# Mutating a minibinder against a gammaproteobacterial GTP-binding protein

The target is a GTP-binding protein from Gammaproteobacteria.

Target sequence: MAKIPREYLQKRECLGGLVVLMDIRHPLKDLDQQMIEWAVSADLPVMLLLTKADKLSQSARSKQVKMVREAILPFQGDIQVEAFSAQNKIGIDKLAAKLDSWFAPLFV

Starting binder: EEDVKEILVFVNNPGDDGEKEPPVLIVTIKADKDGEIEFEVEYDESEEEEPPFDKEVLDEFEKEVEERIRELKKRR

Backbone model:
Amino acid sequence: MAKIPREYLQKRECLGGLVVLMDIRHPLKDLDQQMIEWAVSADLPVMLLLTKADKLSQSARSKQVKMVREAILPFQGDIQVEAFSAQNKIGIDKLAAKLDSWFAPLFV
Amino acid sequence: EEDVKEILVFVNNPGDDGEKEPPVLIVTIKADKDGEIEFEVEYDESEEEEPPFDKEVLDEFEKEVEERIRELKKRR
């Protein structure tokens, strides 16, 4: 059984959010879901980035994003799902906005 | 009130169609009120200092964090 470092996660004092990177073609593996469940139970906002989005056509990409958005509804947390590709700059604007929201309180 | 904010990034690298457990990478990004940023990488295996080929994604992530912090600091 893969050991999730739950002790590591529980020791964080100033956590403002969790980003989970998963392959858009194979989303929501077991460990991904465990991390999401933990973050929701800790009242952390979560952003799921479906990586390698450039490997899919725009329509296939949209279908995968919708499928993941529906699959995570039972978790009931604050979860945002976006396609992501560093190479093709897909989702960078969404990541930037999320990072702004999480770090802005530091600079009030 | 808050002098530090942390973000966790969890990376679950895919294995060969689930035949082996994929390596897990945890990146902790910590920023303070002065705009100083620390990146800590936790990886289970010590033989290799670099994780397999999600480095392009992580590099872009780090650059975006640095840029957003710089911009937020200017807007204060």
């Amino acid at each position: 059984m893969a050991k999730i470092p739950r002790e590591y996660l529980q020791k964080r004092e100033c956590l403002g959010g969790l980003v989970v990177l998963m392959d858009i073609r194979h989303p929501l593996k077991d460990l991904d879901q465990q991390m999401i469940e933990w973050a929701v139970s800790a009242d952390l906002p979560v952003m799921l980035l479906l990586t390698k989005a450039d490997k899919l056509s725009q329509s296939a990409r949209s279908k995968q994003v919708k499928m993941v958005r529906e699959a995570i509804l039972p978790f009931q947390g604050d979860i945002q799902v976006e396609a992501f590709s560093a190479q093709n700059k897909i989702g960078i604007d969404k990541l930037a906005a999320k990072l702004d929201s999480w770090f802005a309180p530091l600079f009030v | 009130e808050e002098d530090v904010k942390e973000i966790l990034v969890f990376v679950n690298n895919p294995g060969d169609d689930g035949e082996k457990e994929p390596p897990v990478l945890i990146v902790t990004i910590k920023a303070d009120k002065d705009g100083e940023i620390e990146f800590e990488v936790e990886y289970d295996e010590s033989e290799e200092e670099e994780p397999p080929f999600d480095k392009e994604v992580l590099d872009e992530f780090e650059k975006e964090v640095e840029e957003r912090i710089r911009e937020l600091k200017k807007r204060r």

Nothing here is measured in an assay: all structures and effects on binding are a model's predictions.

## p.Lys5Arg + p.Arg68Leu + p.Ile69Gln

Problem: Binder Lys5 and Ile69 both touch target Phe103, while binder Arg68 forms a salt bridge with target Asp100. What does replacing them do?

Solution: Predicted binding is greatly reduced, so the starting design remains the incumbent, the best so far. Binder Arg5 hydrogen-bonds to the backbone of target Trp102, but the salt bridge disappears and binder Gln69 leaves target Phe103 and Phe107. Those helix losses probably outweigh the gain.

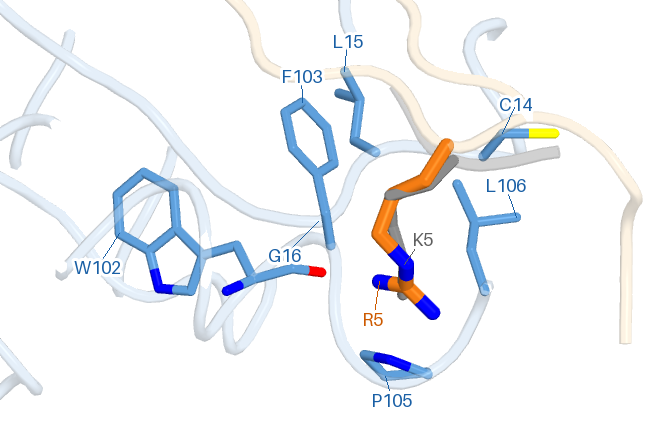
p.Lys5Arg near target Trp102, Phe103 and Leu106, with the old side chain gray, the new one orange and target residues blue. Each close-up shows one of several predicted models, with close polar atoms joined by dashes; some don't hold up in repeat predictions, and the text doesn't count them.

## p.Lys5Ile + p.Phe10Gln + p.Gly15Ala

Problem: Binder Lys5 rests on target Phe103 and Leu106, and binder Phe10 on target Leu31 and Met35; the binder's Gly15 has no lasting partner. Do the replacements fit?

Solution: Predicted binding is improved, making this the incumbent. Binder Ile5 adds target Pro105, while binder Gln10 keeps the backbone pairing and hydrogen-bonds to target Asp32. Either the nonpolar packing or the new polar bond could be responsible.

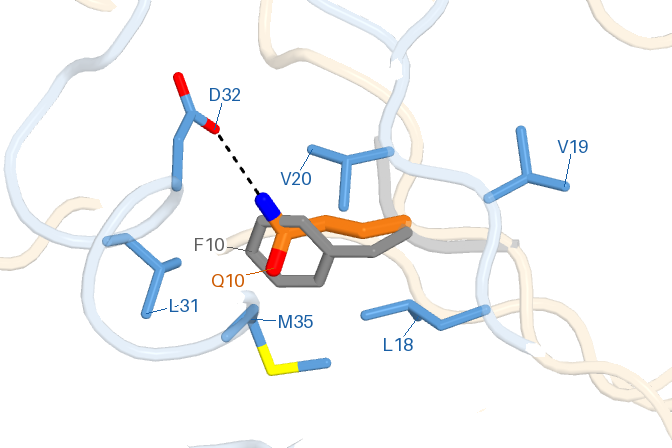
p.Phe10Gln beside target Val20, Leu31, Asp32 and Met35.

## p.Asp16Tyr + p.Ala31Ile + p.Ile69Glu

Problem: Binder loop residue Asp16 pairs with target Lys29, and binder Ala31 and Ile69 share target Phe103. How does this mutant compare?

Solution: It scores far below the incumbent. Binder Ile31 reaches target Leu106, but the loop's salt bridge breaks and binder Glu69 has no stable contact. A carboxylate probably suits the aromatic patch poorly.

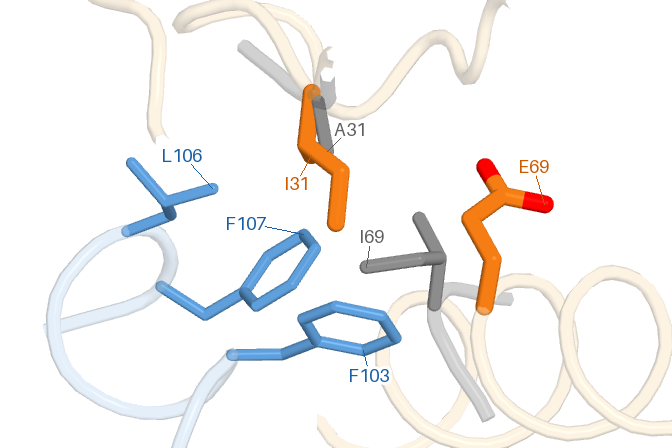
p.Ala31Ile + p.Ile69Glu with target Phe103, Leu106 and Phe107.

## p.Thr28Val + p.Glu64Arg + p.Arg75Glu

Problem: Binder helix residue Glu64 lies against target Ile92, Leu95, Ala96 and Leu99, while binder Thr28 and Arg75 only graze the target. What follows from these swaps?

Solution: They are predicted to weaken binding. Binder Val28 meets target Arg12, but binder Arg64 covers less of the nonpolar patch and approaches target Lys89, which may repel it.

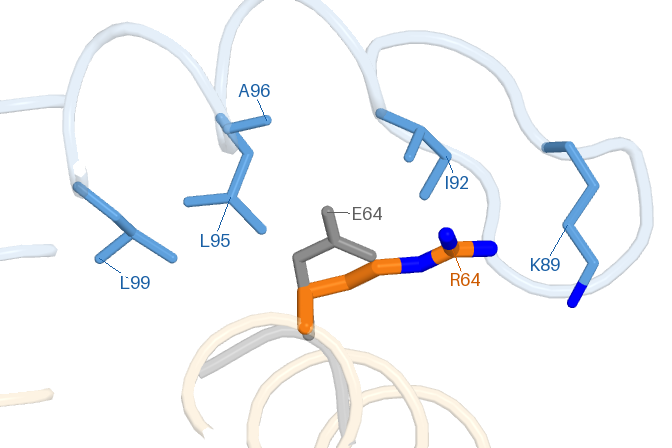
p.Glu64Arg near target Lys89, Ile92 and Leu95.

## p.Glu64Val

Problem: Binder Glu64 carries a charge against that same nonpolar patch. What does valine do there?

Solution: This mutant is more likely to bind, by the model, and becomes the incumbent. Binder Val64 keeps target Ile92, Leu95 and Ala96 but no longer reaches Leu99. With no partner added, the benefit probably comes from no longer pulling a charged group away from water.

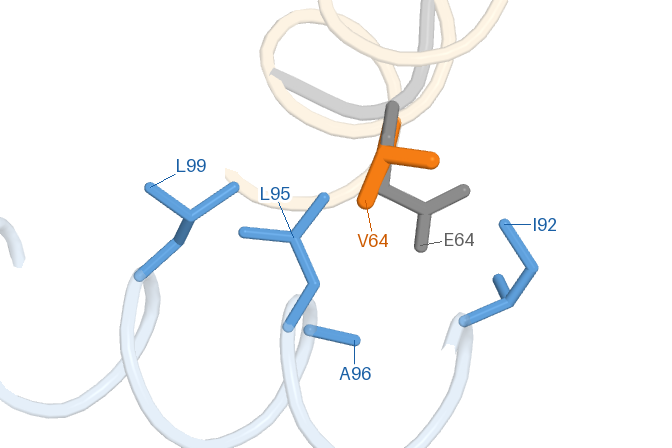
p.Glu64Val facing target Ile92, Leu95, Ala96 and Leu99.

## p.Val4Leu + p.Leu8Tyr + p.Val64Ser

Problem: Binder Val4 skims the surface, binder Leu8 touches target Leu15, and binder Val64 covers the patch around target Leu95. What happens when all three change?

Solution: Predicted binding is sharply reduced. Binder Tyr8 trades target Leu15 for target Tyr8 and Leu9, and binder Ser64 retains only target Leu95. Serine may be too small and polar, though the bulky tyrosine could also contribute.

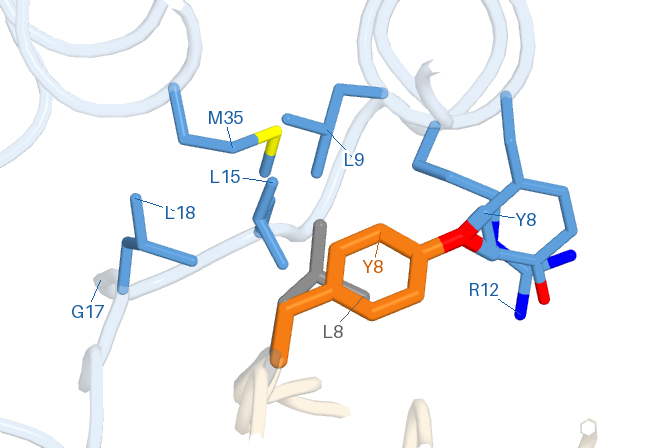
p.Leu8Tyr among target Tyr8, Leu9 and Leu15.

## p.Glu6Asp + p.Ile29Phe + p.Arg76Gln

Problem: Binder Glu6 forms a salt bridge with target Arg12, binder Ile29 brushes target Phe103, and binder Arg76 leans on target Phe107. Where does this mutant land?

Solution: It scores well below the incumbent. Binder Gln76 adds a hydrogen bond to the target backbone, and binder Phe29 stays marginal. The shorter binder Asp6 touches target Leu15 but loses the salt bridge, a plausible cost.

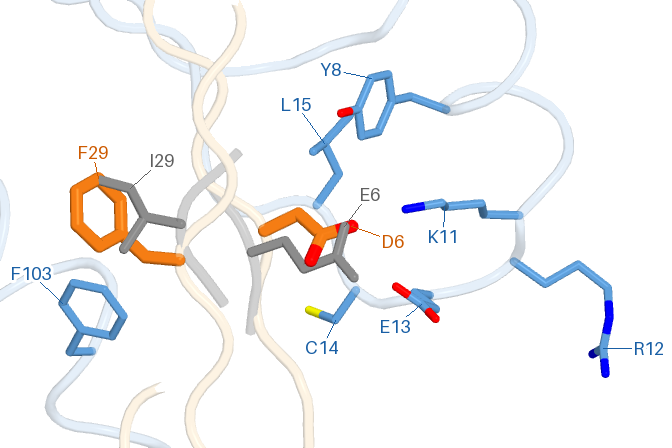
p.Glu6Asp + p.Ile29Phe with target Arg12, Leu15 and Phe103.

## p.Ile29Leu + p.Ala31Trp + p.Asp32Glu

Problem: On the binder's second strand, Ile29 and Asp32 make only glancing contacts, while Ala31 sits against target Phe103. How does the remodelled strand fare?

Solution: It is predicted to weaken binding greatly. Binder Leu29 takes over target Phe103, while binder Trp31 lies on target Leu106 and Phe107. The large ring may disturb nearby packing, but the contacts offer no clear explanation.

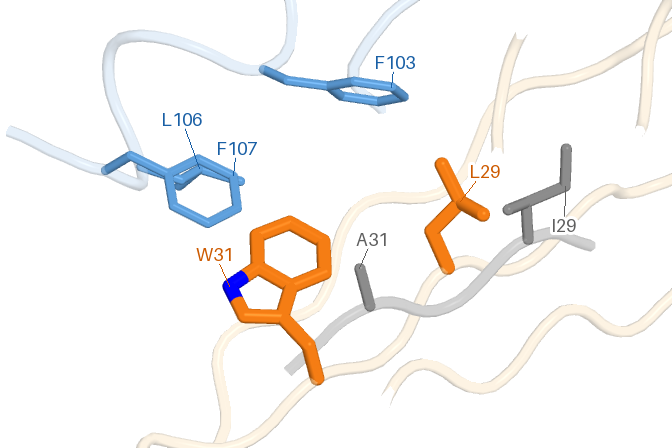
p.Ala31Trp + p.Ile29Leu near target Phe103, Leu106 and Phe107, with the old binder overlaid on the new pose.

## p.Ile26Trp + p.Asp44Ile + p.Glu60Asp

Problem: Binder Ile26 and Asp44 touch target Ile4 and Lys3 respectively, and binder Glu60 pairs with target Lys89. What is the net effect of changing them?

Solution: Predicted binding is reduced. Binder Trp26 spreads onto target Pro5, Tyr8, Leu9 and Met35, but binder Ile44 disengages and binder Asp60 keeps only target Ala86. Aspartate appears too short for the salt bridge.

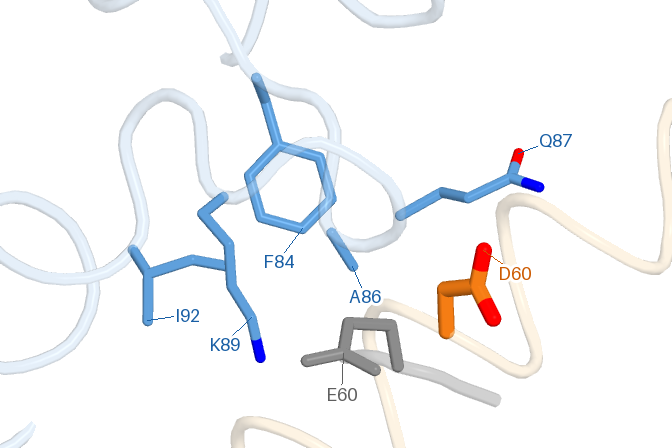
p.Glu60Asp beside target Ala86, Lys89 and Ile92.

## p.Asn12Glu + p.Val65Leu + p.Leu72Tyr

Problem: Binder Asn12 meets target Leu21 and Met22, binder Val65 meets target Leu99, and binder Leu72 nestles among target Asp100, Phe103, Ala104 and Phe107. How do larger residues behave?

Solution: The model finds this mutant much less likely to bind. Binder Glu12 and Tyr72 gain hydrogen bonds, but the glutamate sits near negatively charged target Asp23, and both helix positions lose packing. Repulsion and a looser fit probably dominate.

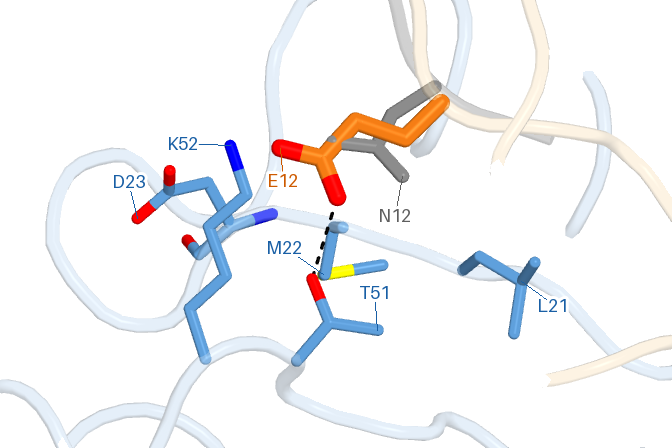
p.Asn12Glu near target Leu21, Asp23 and Thr51.

## p.Glu6Asp

Problem: Binder Glu6 bonds to target Cys14 and Gly16 through its backbone and to target Arg12 through its side chain. What does shortening it do with nothing else changed?

Solution: Predicted binding is greatly reduced. The backbone bonds survive and binder Asp6 touches target Leu15, but the salt bridge goes. In this background, nothing seems to compensate.

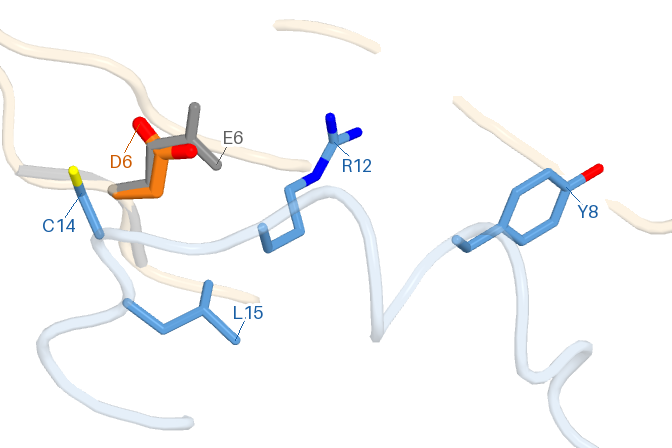
p.Glu6Asp with target Tyr8, Arg12, Cys14 and Leu15.

## p.Val11Glu + p.Asn12Gln + p.Glu56His

Problem: Binder Val11 and Asn12 both contact target Leu21, and binder Glu56 contacts target Ala86. What comes of replacing them?

Solution: The mutant scores far below the incumbent. Binder Glu11 puts a charge against target Leu21, binder Gln12 moves to target Leu31, and binder His56 makes little contact. That charge may be costly, as may the lost bond between binder Gln10 and target Asp32.

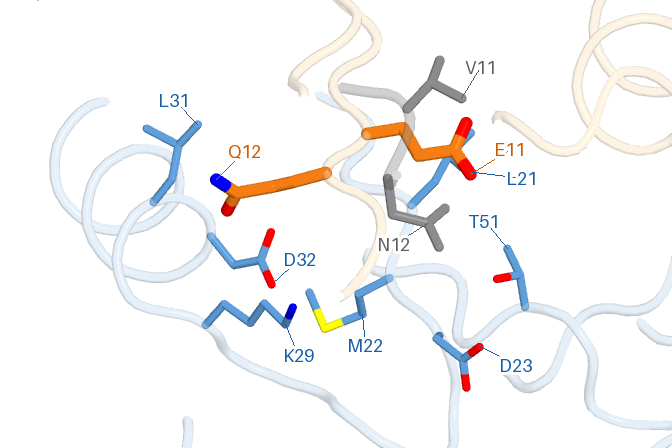
p.Asn12Gln + p.Val11Glu near target Leu21, Leu31 and Asp32.

## p.Glu2Pro + p.Glu6Asp + p.Glu42Tyr

Problem: Binder Glu2 and Glu42 hardly reach the target, whereas binder Glu6 pairs with target Arg12. What if these glutamates change together?

Solution: The combination is predicted to strengthen binding and becomes the incumbent. Binder Pro2 meets target Pro105, and binder Tyr42 lies against target Pro5 and Tyr8. Binder Asp6 again loses its salt bridge, but now hydrogen-bonds to target Tyr8. Since p.Glu6Asp alone is unfavorable, one or both companions apparently offset it or give it a better setting.

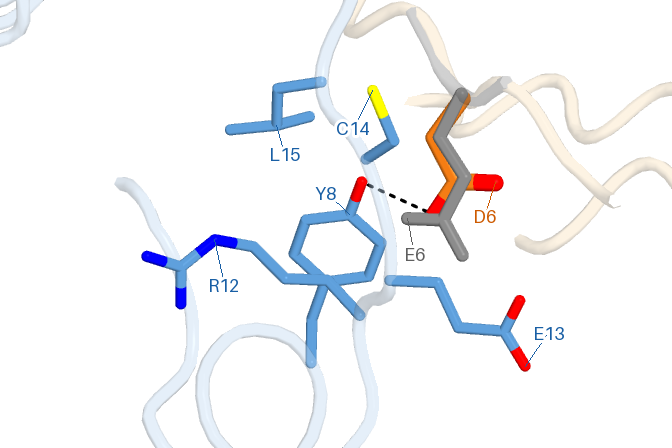
p.Glu6Asp beside target Tyr8, Arg12 and Leu15.

## p.Ile26Lys + p.Ile69Val + p.Arg76Gln

Problem: Binder Ile26 is now peripheral, binder Ile69 touches target Phe103 and Phe107, and binder Arg76 shares the latter. Do these mutations matter?

Solution: Predicted binding is reduced. Binder Val69 and Gln76 keep those partners, and binder Lys26 has none. The local contacts explain little, though elsewhere binder Gln10 loses its bond to target Asp32.

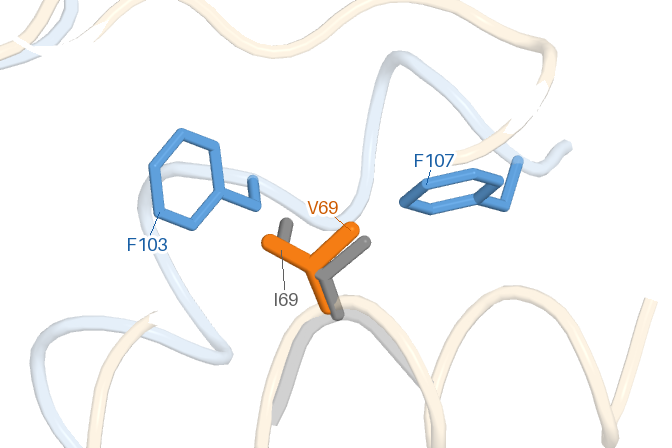
p.Ile69Val against target Phe103 and Phe107.

## p.Ile7Leu + p.Lys63Arg + p.Arg76Gln

Problem: Binder Ile7 rests on target Trp102 and Phe103, binder Lys63 lies near target Lys89, and binder Arg76 touches target Phe107. How do the substitutes compare?

Solution: Together they score below the incumbent. Binder Leu7 adds target Gly17 and Val19, binder Gln76 bonds to the target backbone, and binder Arg63 remains beside a like charge. The cause is unclear; leucine's lower preference for strands may contribute.

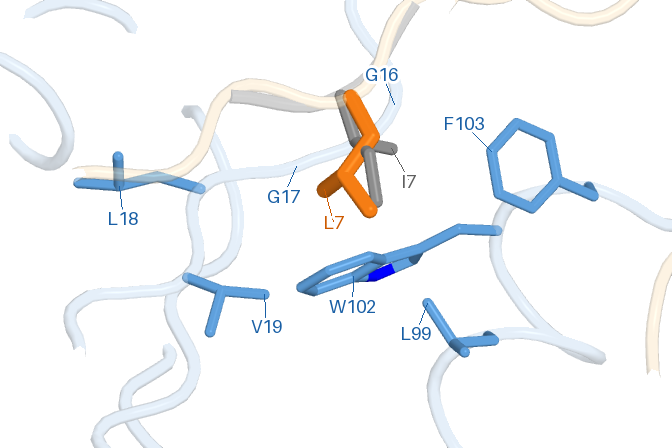
p.Ile7Leu among target Gly17, Val19, Trp102 and Phe103.

## p.Ile7Pro + p.Asp16Gln + p.Glu21Met

Problem: Binder Ile7 sits mid-strand against target Trp102 and Phe103, while binder Asp16 and Glu21 hold the target loop around Lys29. What happens when strand and loop both change?

Solution: Binding is much less likely, by the model. The binder shifts: its Pro7 leaves the aromatic pair, its Gln16 loses the salt bridge, and its Met21 moves to target Lys3 and Ile4. Proline, rigid and lacking a backbone NH, may distort the strand just as the loop loses its anchors.

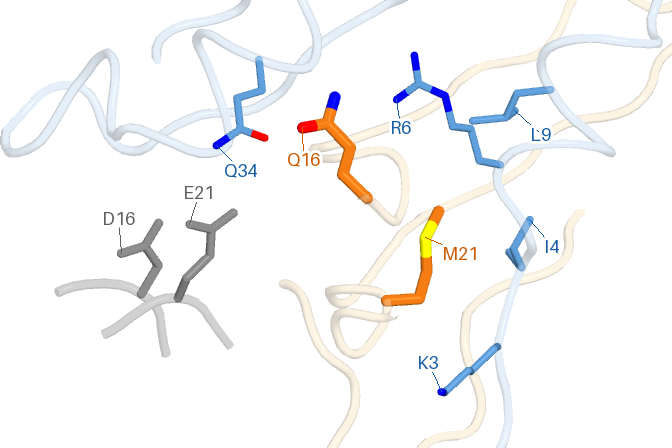
p.Glu21Met + p.Asp16Gln with target Lys3, Ile4 and Gln34, the old binder superimposed on the new pose.

## p.Gln10Asn + p.Lys33Glu + p.Glu60Asp

Problem: Binder Gln10 bonds to target Asp32, binder Lys33 touches target Leu106, and binder Glu60 pairs with target Lys89. What do two shortenings and a charge reversal bring?

Solution: Predicted binding is steeply reduced. Binder Asn10 and Asp60 both lose those polar partners, probably for lack of reach, and binder Glu33 only skims the surface.

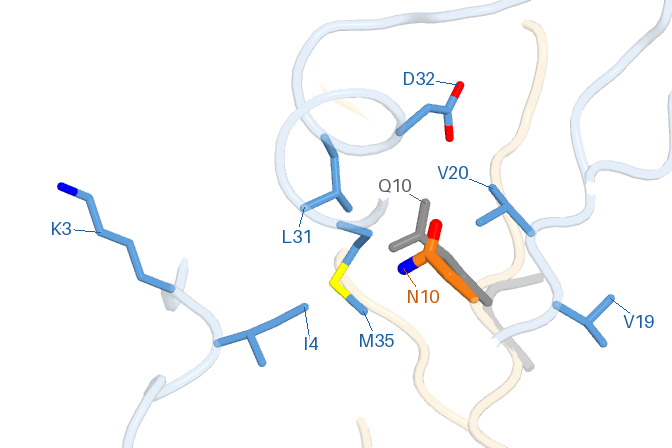
p.Gln10Asn near target Val20, Asp32 and Met35.

## The final design

The best design comes from the p.Glu2Pro + p.Glu6Asp + p.Glu42Tyr mutant and also carries p.Lys5Ile + p.Phe10Gln + p.Gly15Ala + p.Glu64Val. It scores far above the start, and its interface is predicted with confidence.

Final binder: EPDVIDILVQVNNPADDGEKEPPVLIVTIKADKDGEIEFEVYYDESEEEEPPFDKEVLDEFEKVVEERIRELKKRR

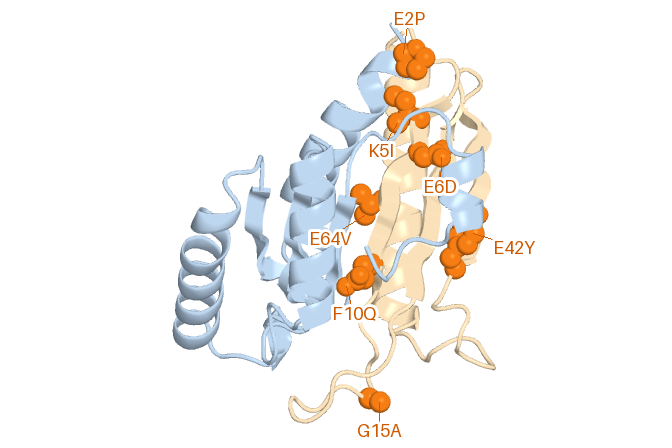
The final complex, with the target pale blue, the binder pale orange and side chains that differ from the start as orange spheres.

## What this target wants from a binder

The predictions favor a binder strand whose positions 6, 8, 10 and 12 pair with the backbone of target Cys14, Gly16, Gly17, Val19 and Leu21. Between them, binder Ile5, Ile7, Val9 and Val11 present branched, nonpolar side chains.

They also favor a nonpolar helix face: binder Phe61, Val64 and Val65 around target Leu95 and Leu99, and binder Ile69 and Leu72 on target Phe103 and Phe107. Valine at 64 is the only gain traced to a single mutation; most other preferences are inferred from combinations.

Polar side chains seem to need sufficient reach, as with binder Gln10 to target Asp32 and binder Glu60 to target Lys89. The favored design also pairs binder Asp16 with target Lys29, and binder Arg68 with target Asp100. Binder position 6 depends on context: aspartate comes out ahead only alongside Pro2 and Tyr42.

The predictions lean against proline within the pairing strand, charged or polar residues at binder positions 11, 64 and 69, bulk at 31, and new like charges near target Asp23 or Lys89. Extra contacts alone do not ensure better predicted binding, especially when they come at the expense of existing salt bridges or nonpolar packing.